Student: The target is a Streptomyces monooxygenase: MVVLISEFRLESESDGFRDVFEKTSEFFRAQPGYLKHLLARSLDDPLTQVAVSYWENNESVQRMGAQPEFQDVIGKLGEAARHISDTSTTVLSVKHSTLADSHAG

The starting minibinder is: PSEEKKELLRQIIEILKEIKEAAEKVESEEEKKKMLKEARKLAEERKKIINKLGEGQYQFLAEIFVVMDEPGDIIEAAKNQIKYLERKIAQ

Predicted structure:
Amino acid sequence: MVVLISEFRLESESDGFRDVFEKTSEFFRAQPGYLKHLLARSLDDPLTQVAVSYWENNESVQRMGAQPEFQDVIGKLGEAARHISDTSTTVLSVKHSTLADSHAG
Amino acid sequence: PSEEKKELLRQIIEILKEIKEAAEKVESEEEKKKMLKEARKLAEERKKIINKLGEGQYQFLAEIFVVMDEPGDIIEAAKNQIKYLERKIAQ
């Protein structure tokens, strides 16, 4: 299982970012190997938001990133997160799970 | 976009072409490892250019290659990014 963690720093809280996240999530749900997608807001800094997506394996993520739609989807996401210096993505392979295995949730 | 911005986008396109060409040449696991090392080095160069642009829509151009280790997927992603950037230059 592979986990993608993307951190966003917004200029202002707005429903516009949620709408772009939902469009991104629609694209992800259509991809083979998709498991789960969530958006979380930092309690200490409400302009910091974290998107987490869960995939069966690295091959599924690579196939998703190779789709023609991907660039337009993430381009809109990057436009919604105006403070670009705080945008980052981390890719993690799950090494150990104690209870749930394929869905982490 | 300004002529300065267009030039930065063209530089990113040239880096993407280098990554694509390196991935197209891969025929063995050894060549794949060499290609991945080159692609990561070029990704740092690309990141510097993306930072000069200062726009969120370009920030994600680098991030997908962090997860990629299959030459075929790298080729397709590079092709898609080149098309995306060419559209931005034409605007």

All structures and binding effects here are inferred by computation, not observed.

Is Q57H/D69T/E76F a better binder than the starting design, our first reference?

Tutor: No, it is predicted to be poorer. In the reference, binder Q57 rests against target G75 and E79, loop residue D69 hydrogen-bonds to target Q62, and E76 grazes target A66. The variant has no reliable pose, so no single substitution can be blamed.

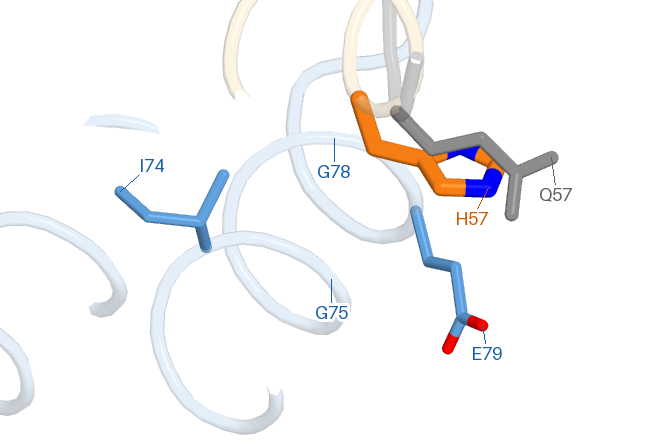
Q57H beside target G75 and E79, with the old side chain gray, the new one orange and target residues blue. Here and below, any dashes link polar atoms that lie close in one sampled model; only those that persist from model to model count as bonds in the text.

Student: Summarise the binding consequence of N80F.

Tutor: Greatly reduced predicted binding. N80, in binder helix 4, hydrogen-bonds to the target's A66 backbone and touches P68. Phenylalanine cannot make that bond, which may explain why no convincing pose emerges.

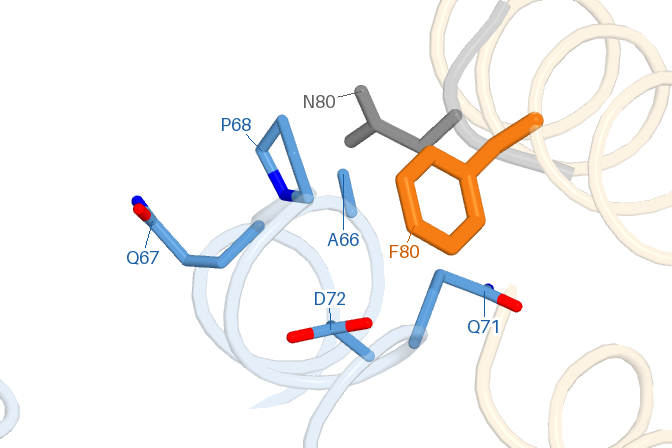
N80F near target A66 and P68.

Student: Is F60W/D73T affinity-enhancing, affinity-reducing or neutral?

Tutor: Affinity-enhancing in the model, and it becomes the reference. In helix 3, W60 keeps phenylalanine's contacts with target F8 and I74, trades G78 and T87 for S6 and H83, and hydrogen-bonds to H83. In helix 4, T73 gives up aspartate's salt bridge with target R63 but hydrogen-bonds to Q62 and touches A66. Either substitution could account for the gain.

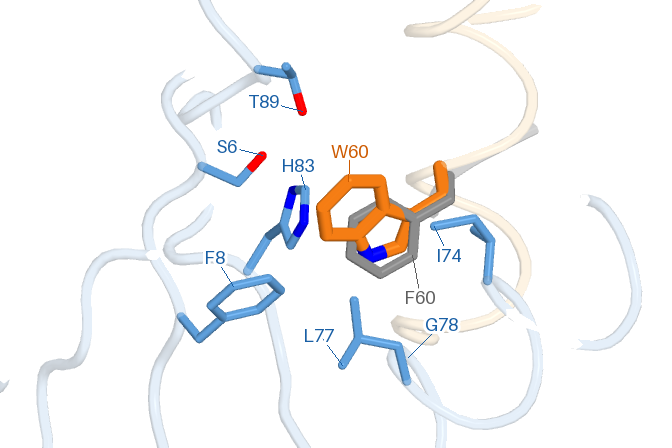
F60W among target S6, F8, I74 and H83.

Student: Does W60Y make the binder stickier?

Tutor: No, less sticky by prediction. Tyrosine keeps target F8 and I74 but leaves S6 and H83, touching V20 and hydrogen-bonding to T24 instead. Neighbouring contacts shift too, suggesting that its hydroxyl favours a different seating.

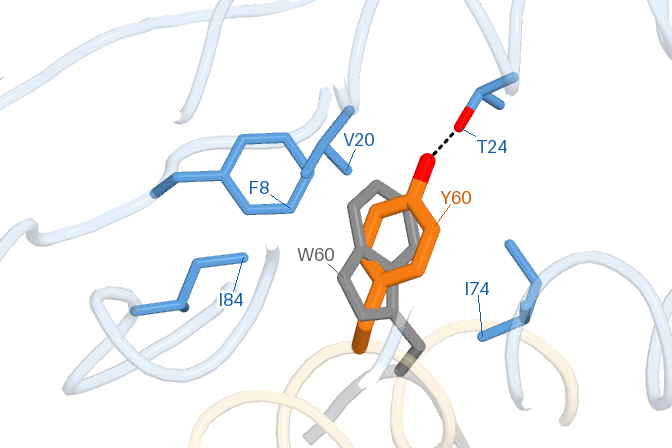
W60Y near target F8, V20, T24 and I74, with the old binder laid onto the new pose.

Student: Assess whether G56A/E76G/Y84W damages binding.

Tutor: It does; predicted binding suffers badly, and no dependable pose remains. Binder G56 skims target G78 and A81, E76 skims A66, and Y84 lies against Q71. Added bulk might crowd the interface, or glycine might loosen helix 4, but these effects cannot be separated.

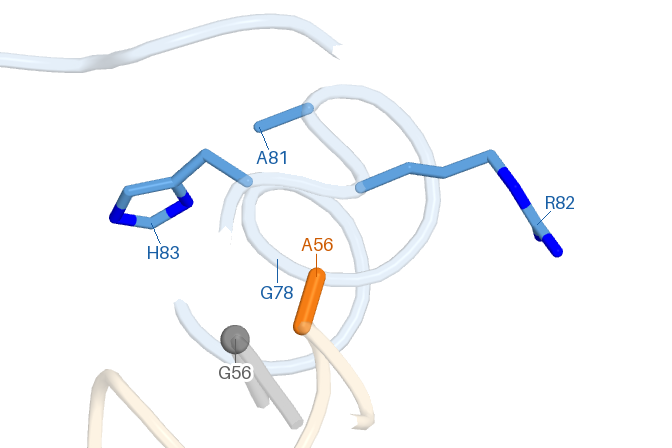
G56A near target G78 and A81.

Student: Is A77N a better binder than the reference?

Tutor: No, they are predicted to be on par, so the reference stays. Alanine hardly reaches target G65, whereas asparagine hydrogen-bonds to its backbone. Binder Q59 meanwhile loses its bond to the target's H83 backbone, perhaps cancelling any benefit.

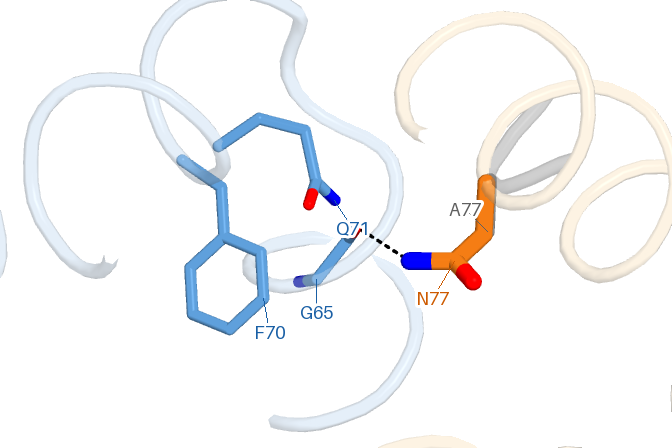
A77N beside target G65.

Student: What does R87N do to binding?

Tutor: It sharply reduces predicted binding. R87, in helix 4, forms a salt bridge with target D72. Short, neutral asparagine finds no lasting partner, and contacts rearrange elsewhere. The charge pair probably helps anchor this end of the helix.

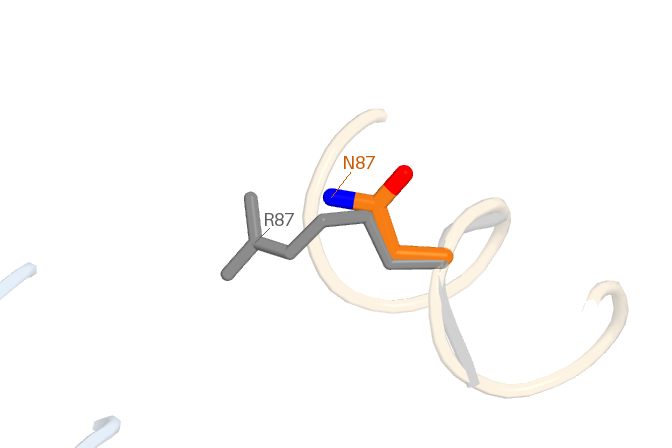
R87N, with the old binder laid onto the new pose and no target residue close enough to draw.

Student: How would you categorise Q57L/E76D?

Tutor: As affinity-reducing in the model. Leucine moves from glutamine's partners, target G75 and E79, to I74 and G78, while D76 still only brushes A66. Binder Q59 and T73 lose hydrogen bonds to target H83 and Q62. The extra hydrophobic contact apparently does not compensate.

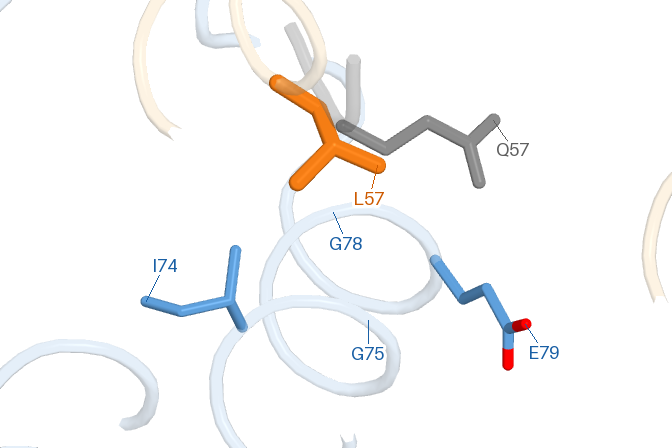
Q57L among target I74, G75, G78 and E79.

Student: Is T73Y stickier?

Tutor: Yes, it is predicted to be stickier, and it becomes the reference. Threonine hydrogen-bonds to target Q62 and touches A66. Tyrosine lies across target E59, Q62, R63 and A66, hydrogen-bonding to E59. A broad ring with a polar tip seems well suited to this helical face.

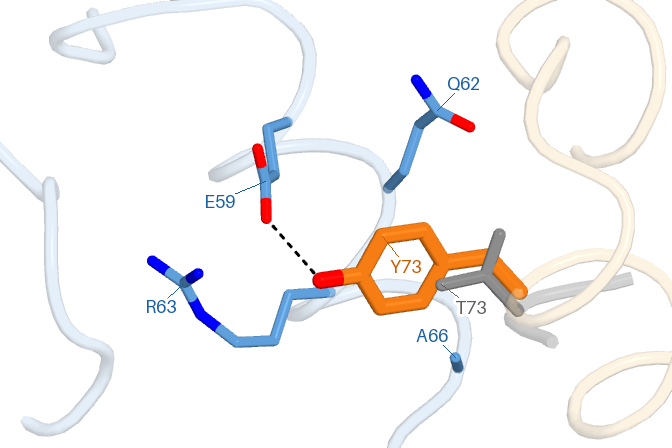
T73Y against target E59, Q62, R63 and A66.

Student: Does D69Q/Q81L harm binding?

Tutor: It does; modelled binding suffers. Binder Q69 keeps the backbone bond to target Q62, but its side chain bonds to N58 instead of Q62. In helix 4, L81 largely withdraws from target Q71, where glutamine sits snugly. Either change could be responsible.

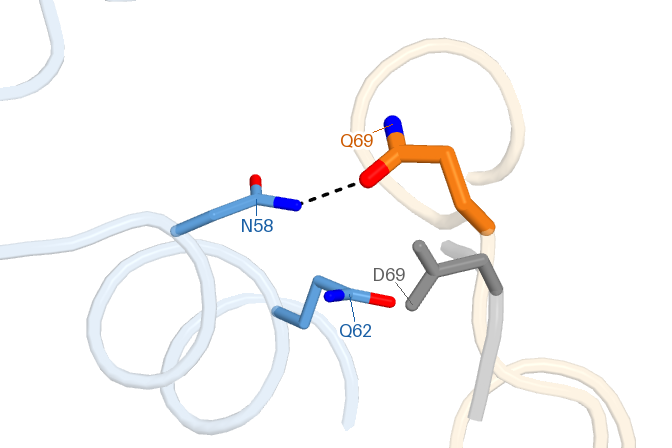
D69Q beside target N58 and Q62.

Student: Does D69N/N80M outdo the reference?

Tutor: No, it is predicted to bind far more poorly. Binder N69 also switches its side-chain bond to target N58. M80 spreads over target A66, Q67, P68 and Q71 but lacks asparagine's bond to the A66 backbone. Given N80F, I suspect that missing bond, though both positions change.

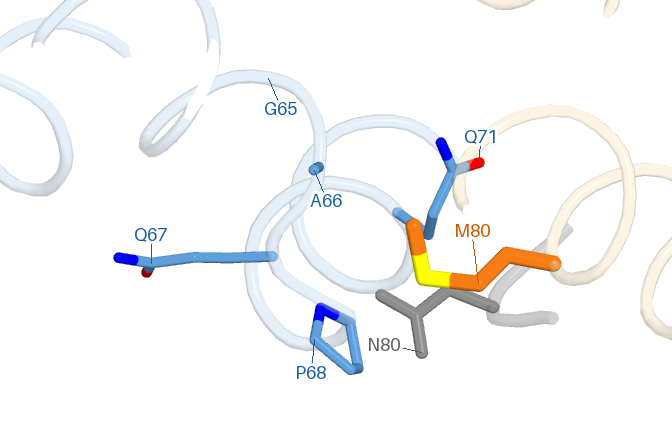
N80M near target A66, Q67, P68 and Q71.

Student: Summarise the effect of V67A/D69H.

Tutor: Essentially unaltered predicted binding, so the reference stands. Binder A67 still touches target V91 and adds a backbone bond to N58. H69 loses aspartate's side-chain bond to target Q62 but keeps the backbone one. That side-chain bond looks dispensable, at least in this pairing.

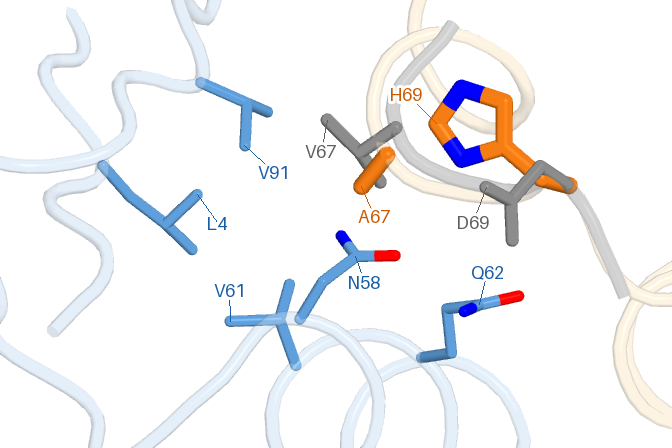
V67A and D69H near target N58, Q62 and V91.

Student: Which category does Q57Y/N80Y fall into?

Tutor: Affinity-reducing, as computed. Binder Y57 trades target G75 and E79 for G78. Y80 keeps target P68 and Q71 but loses the A66 backbone bond. This again hints that asparagine matters, without isolating it.

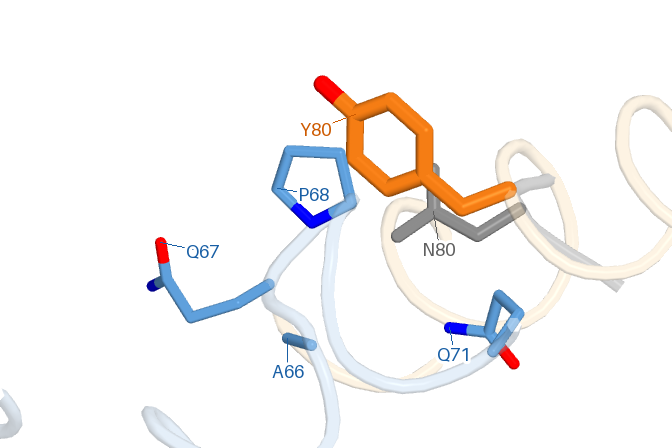
N80Y near target A66, P68 and Q71.

Student: Does Q81R make it stickier?

Tutor: No, about equally sticky in the prediction, and it is not carried forward. Arginine keeps glutamine's contact with target Q71 and adds a hydrogen bond to it. Such a bond may gain little when water can serve both partners.

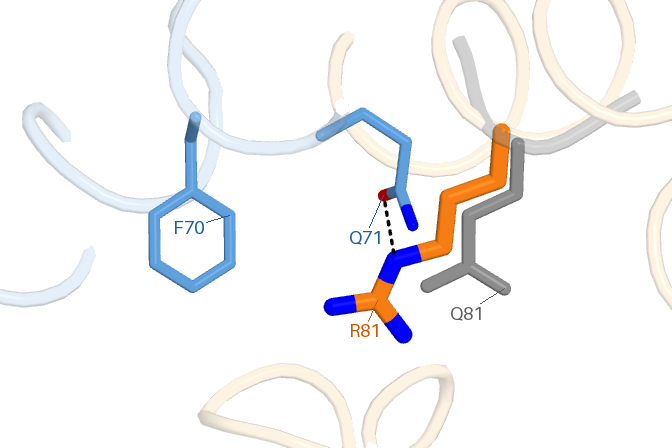
Q81R beside target Q71.

Student: Assess whether W60F/V67I/M68F damages binding.

Tutor: It doesn't; predicted binding improves, giving a new reference. By this stage W60 rests only on target I74, whereas the restored F60 meets S6, F8, I74 and L77. Binder I67 adds target V61 to V91, and F68 covers Q62, G65 and A66 as methionine does. Binder I64 also reaches target L4. Better hydrophobic fit is plausible, but the credit cannot be divided.

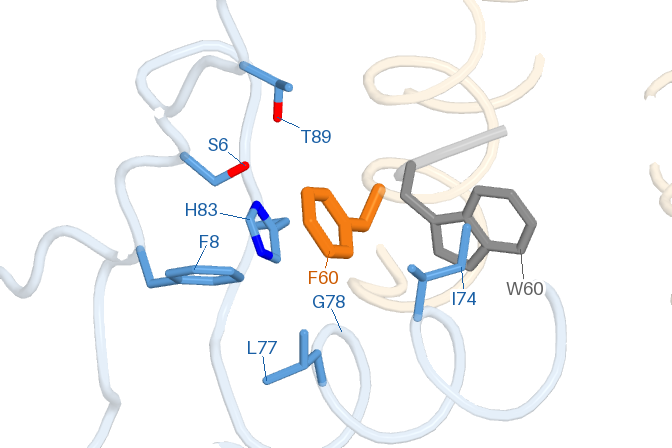
W60F among target S6, F8, I74 and L77.

Student: Is N80Q/Y84V/K88D a better binder than that reference?

Tutor: No, it is predicted to be much poorer. Binder Q80 still touches target P68 but loses Q71 and the A66 backbone bond. V84 keeps tyrosine's contact with target Q71, using a smaller surface. D88 loses lysine's salt bridge with target E79 and might repel that acid. All three could contribute.

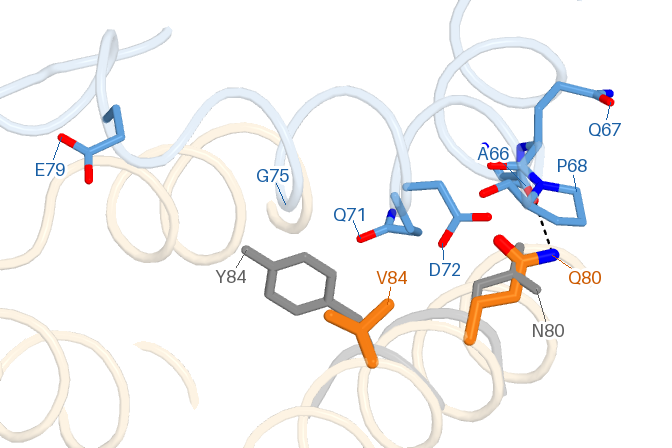
N80Q and Y84V near target A66, P68 and Q71.

Student: Which design is best overall?

Tutor: The W60F/V67I/M68F variant, which differs from the start by V67I/M68F/D73Y. It has a confidently modelled interface and is predicted to bind far better than the start. Its sequence is: PSEEKKELLRQIIEILKEIKEAAEKVESEEEKKKMLKEARKLAEERKKIINKLGEGQYQFLAEIFVIFDEPGYIIEAAKNQIKYLERKIAQ

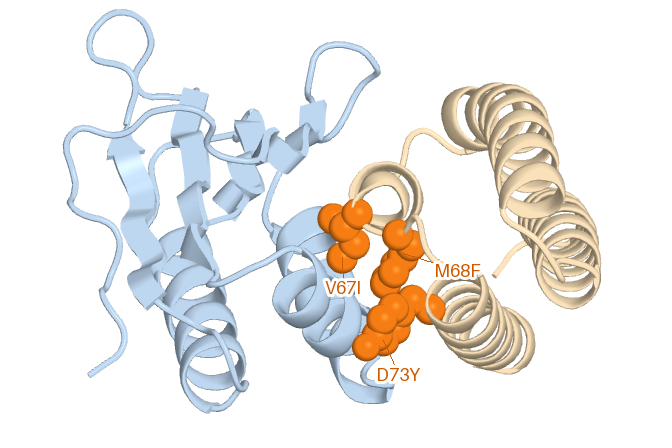
The final complex, with the target pale blue, the binder pale orange and side chains that differ from the start as orange spheres.

Student: What does this target want from a binder?

Tutor: The predictions favour a hydrophobic centre bordered by specific polar contacts. Binder F60, L61, I64 and I67 cover target L4, F8, V61, F70, I74, L77 and V91, with F68 over G65 and A66. Position 60 suits phenylalanine or tryptophan, while tyrosine fares worse than tryptophan.

The binder's loop at 69 and 70 holds target Q62 through backbone bonds. Position 73 favours tyrosine reaching target E59, the only gain traced to a single substitution. Position 80 favours asparagine bonded to the target's A66 backbone, as every variant replacing it does worse. Keep R87 opposite target D72 and, on weaker evidence, K88 opposite E79, with Q57 and Y84 in place.

Avoid trading the bond at 80 for bulk, or removing positive charge opposite the target's acids. Extra hydrogen bonds from 77 or 81 bring no predicted gain.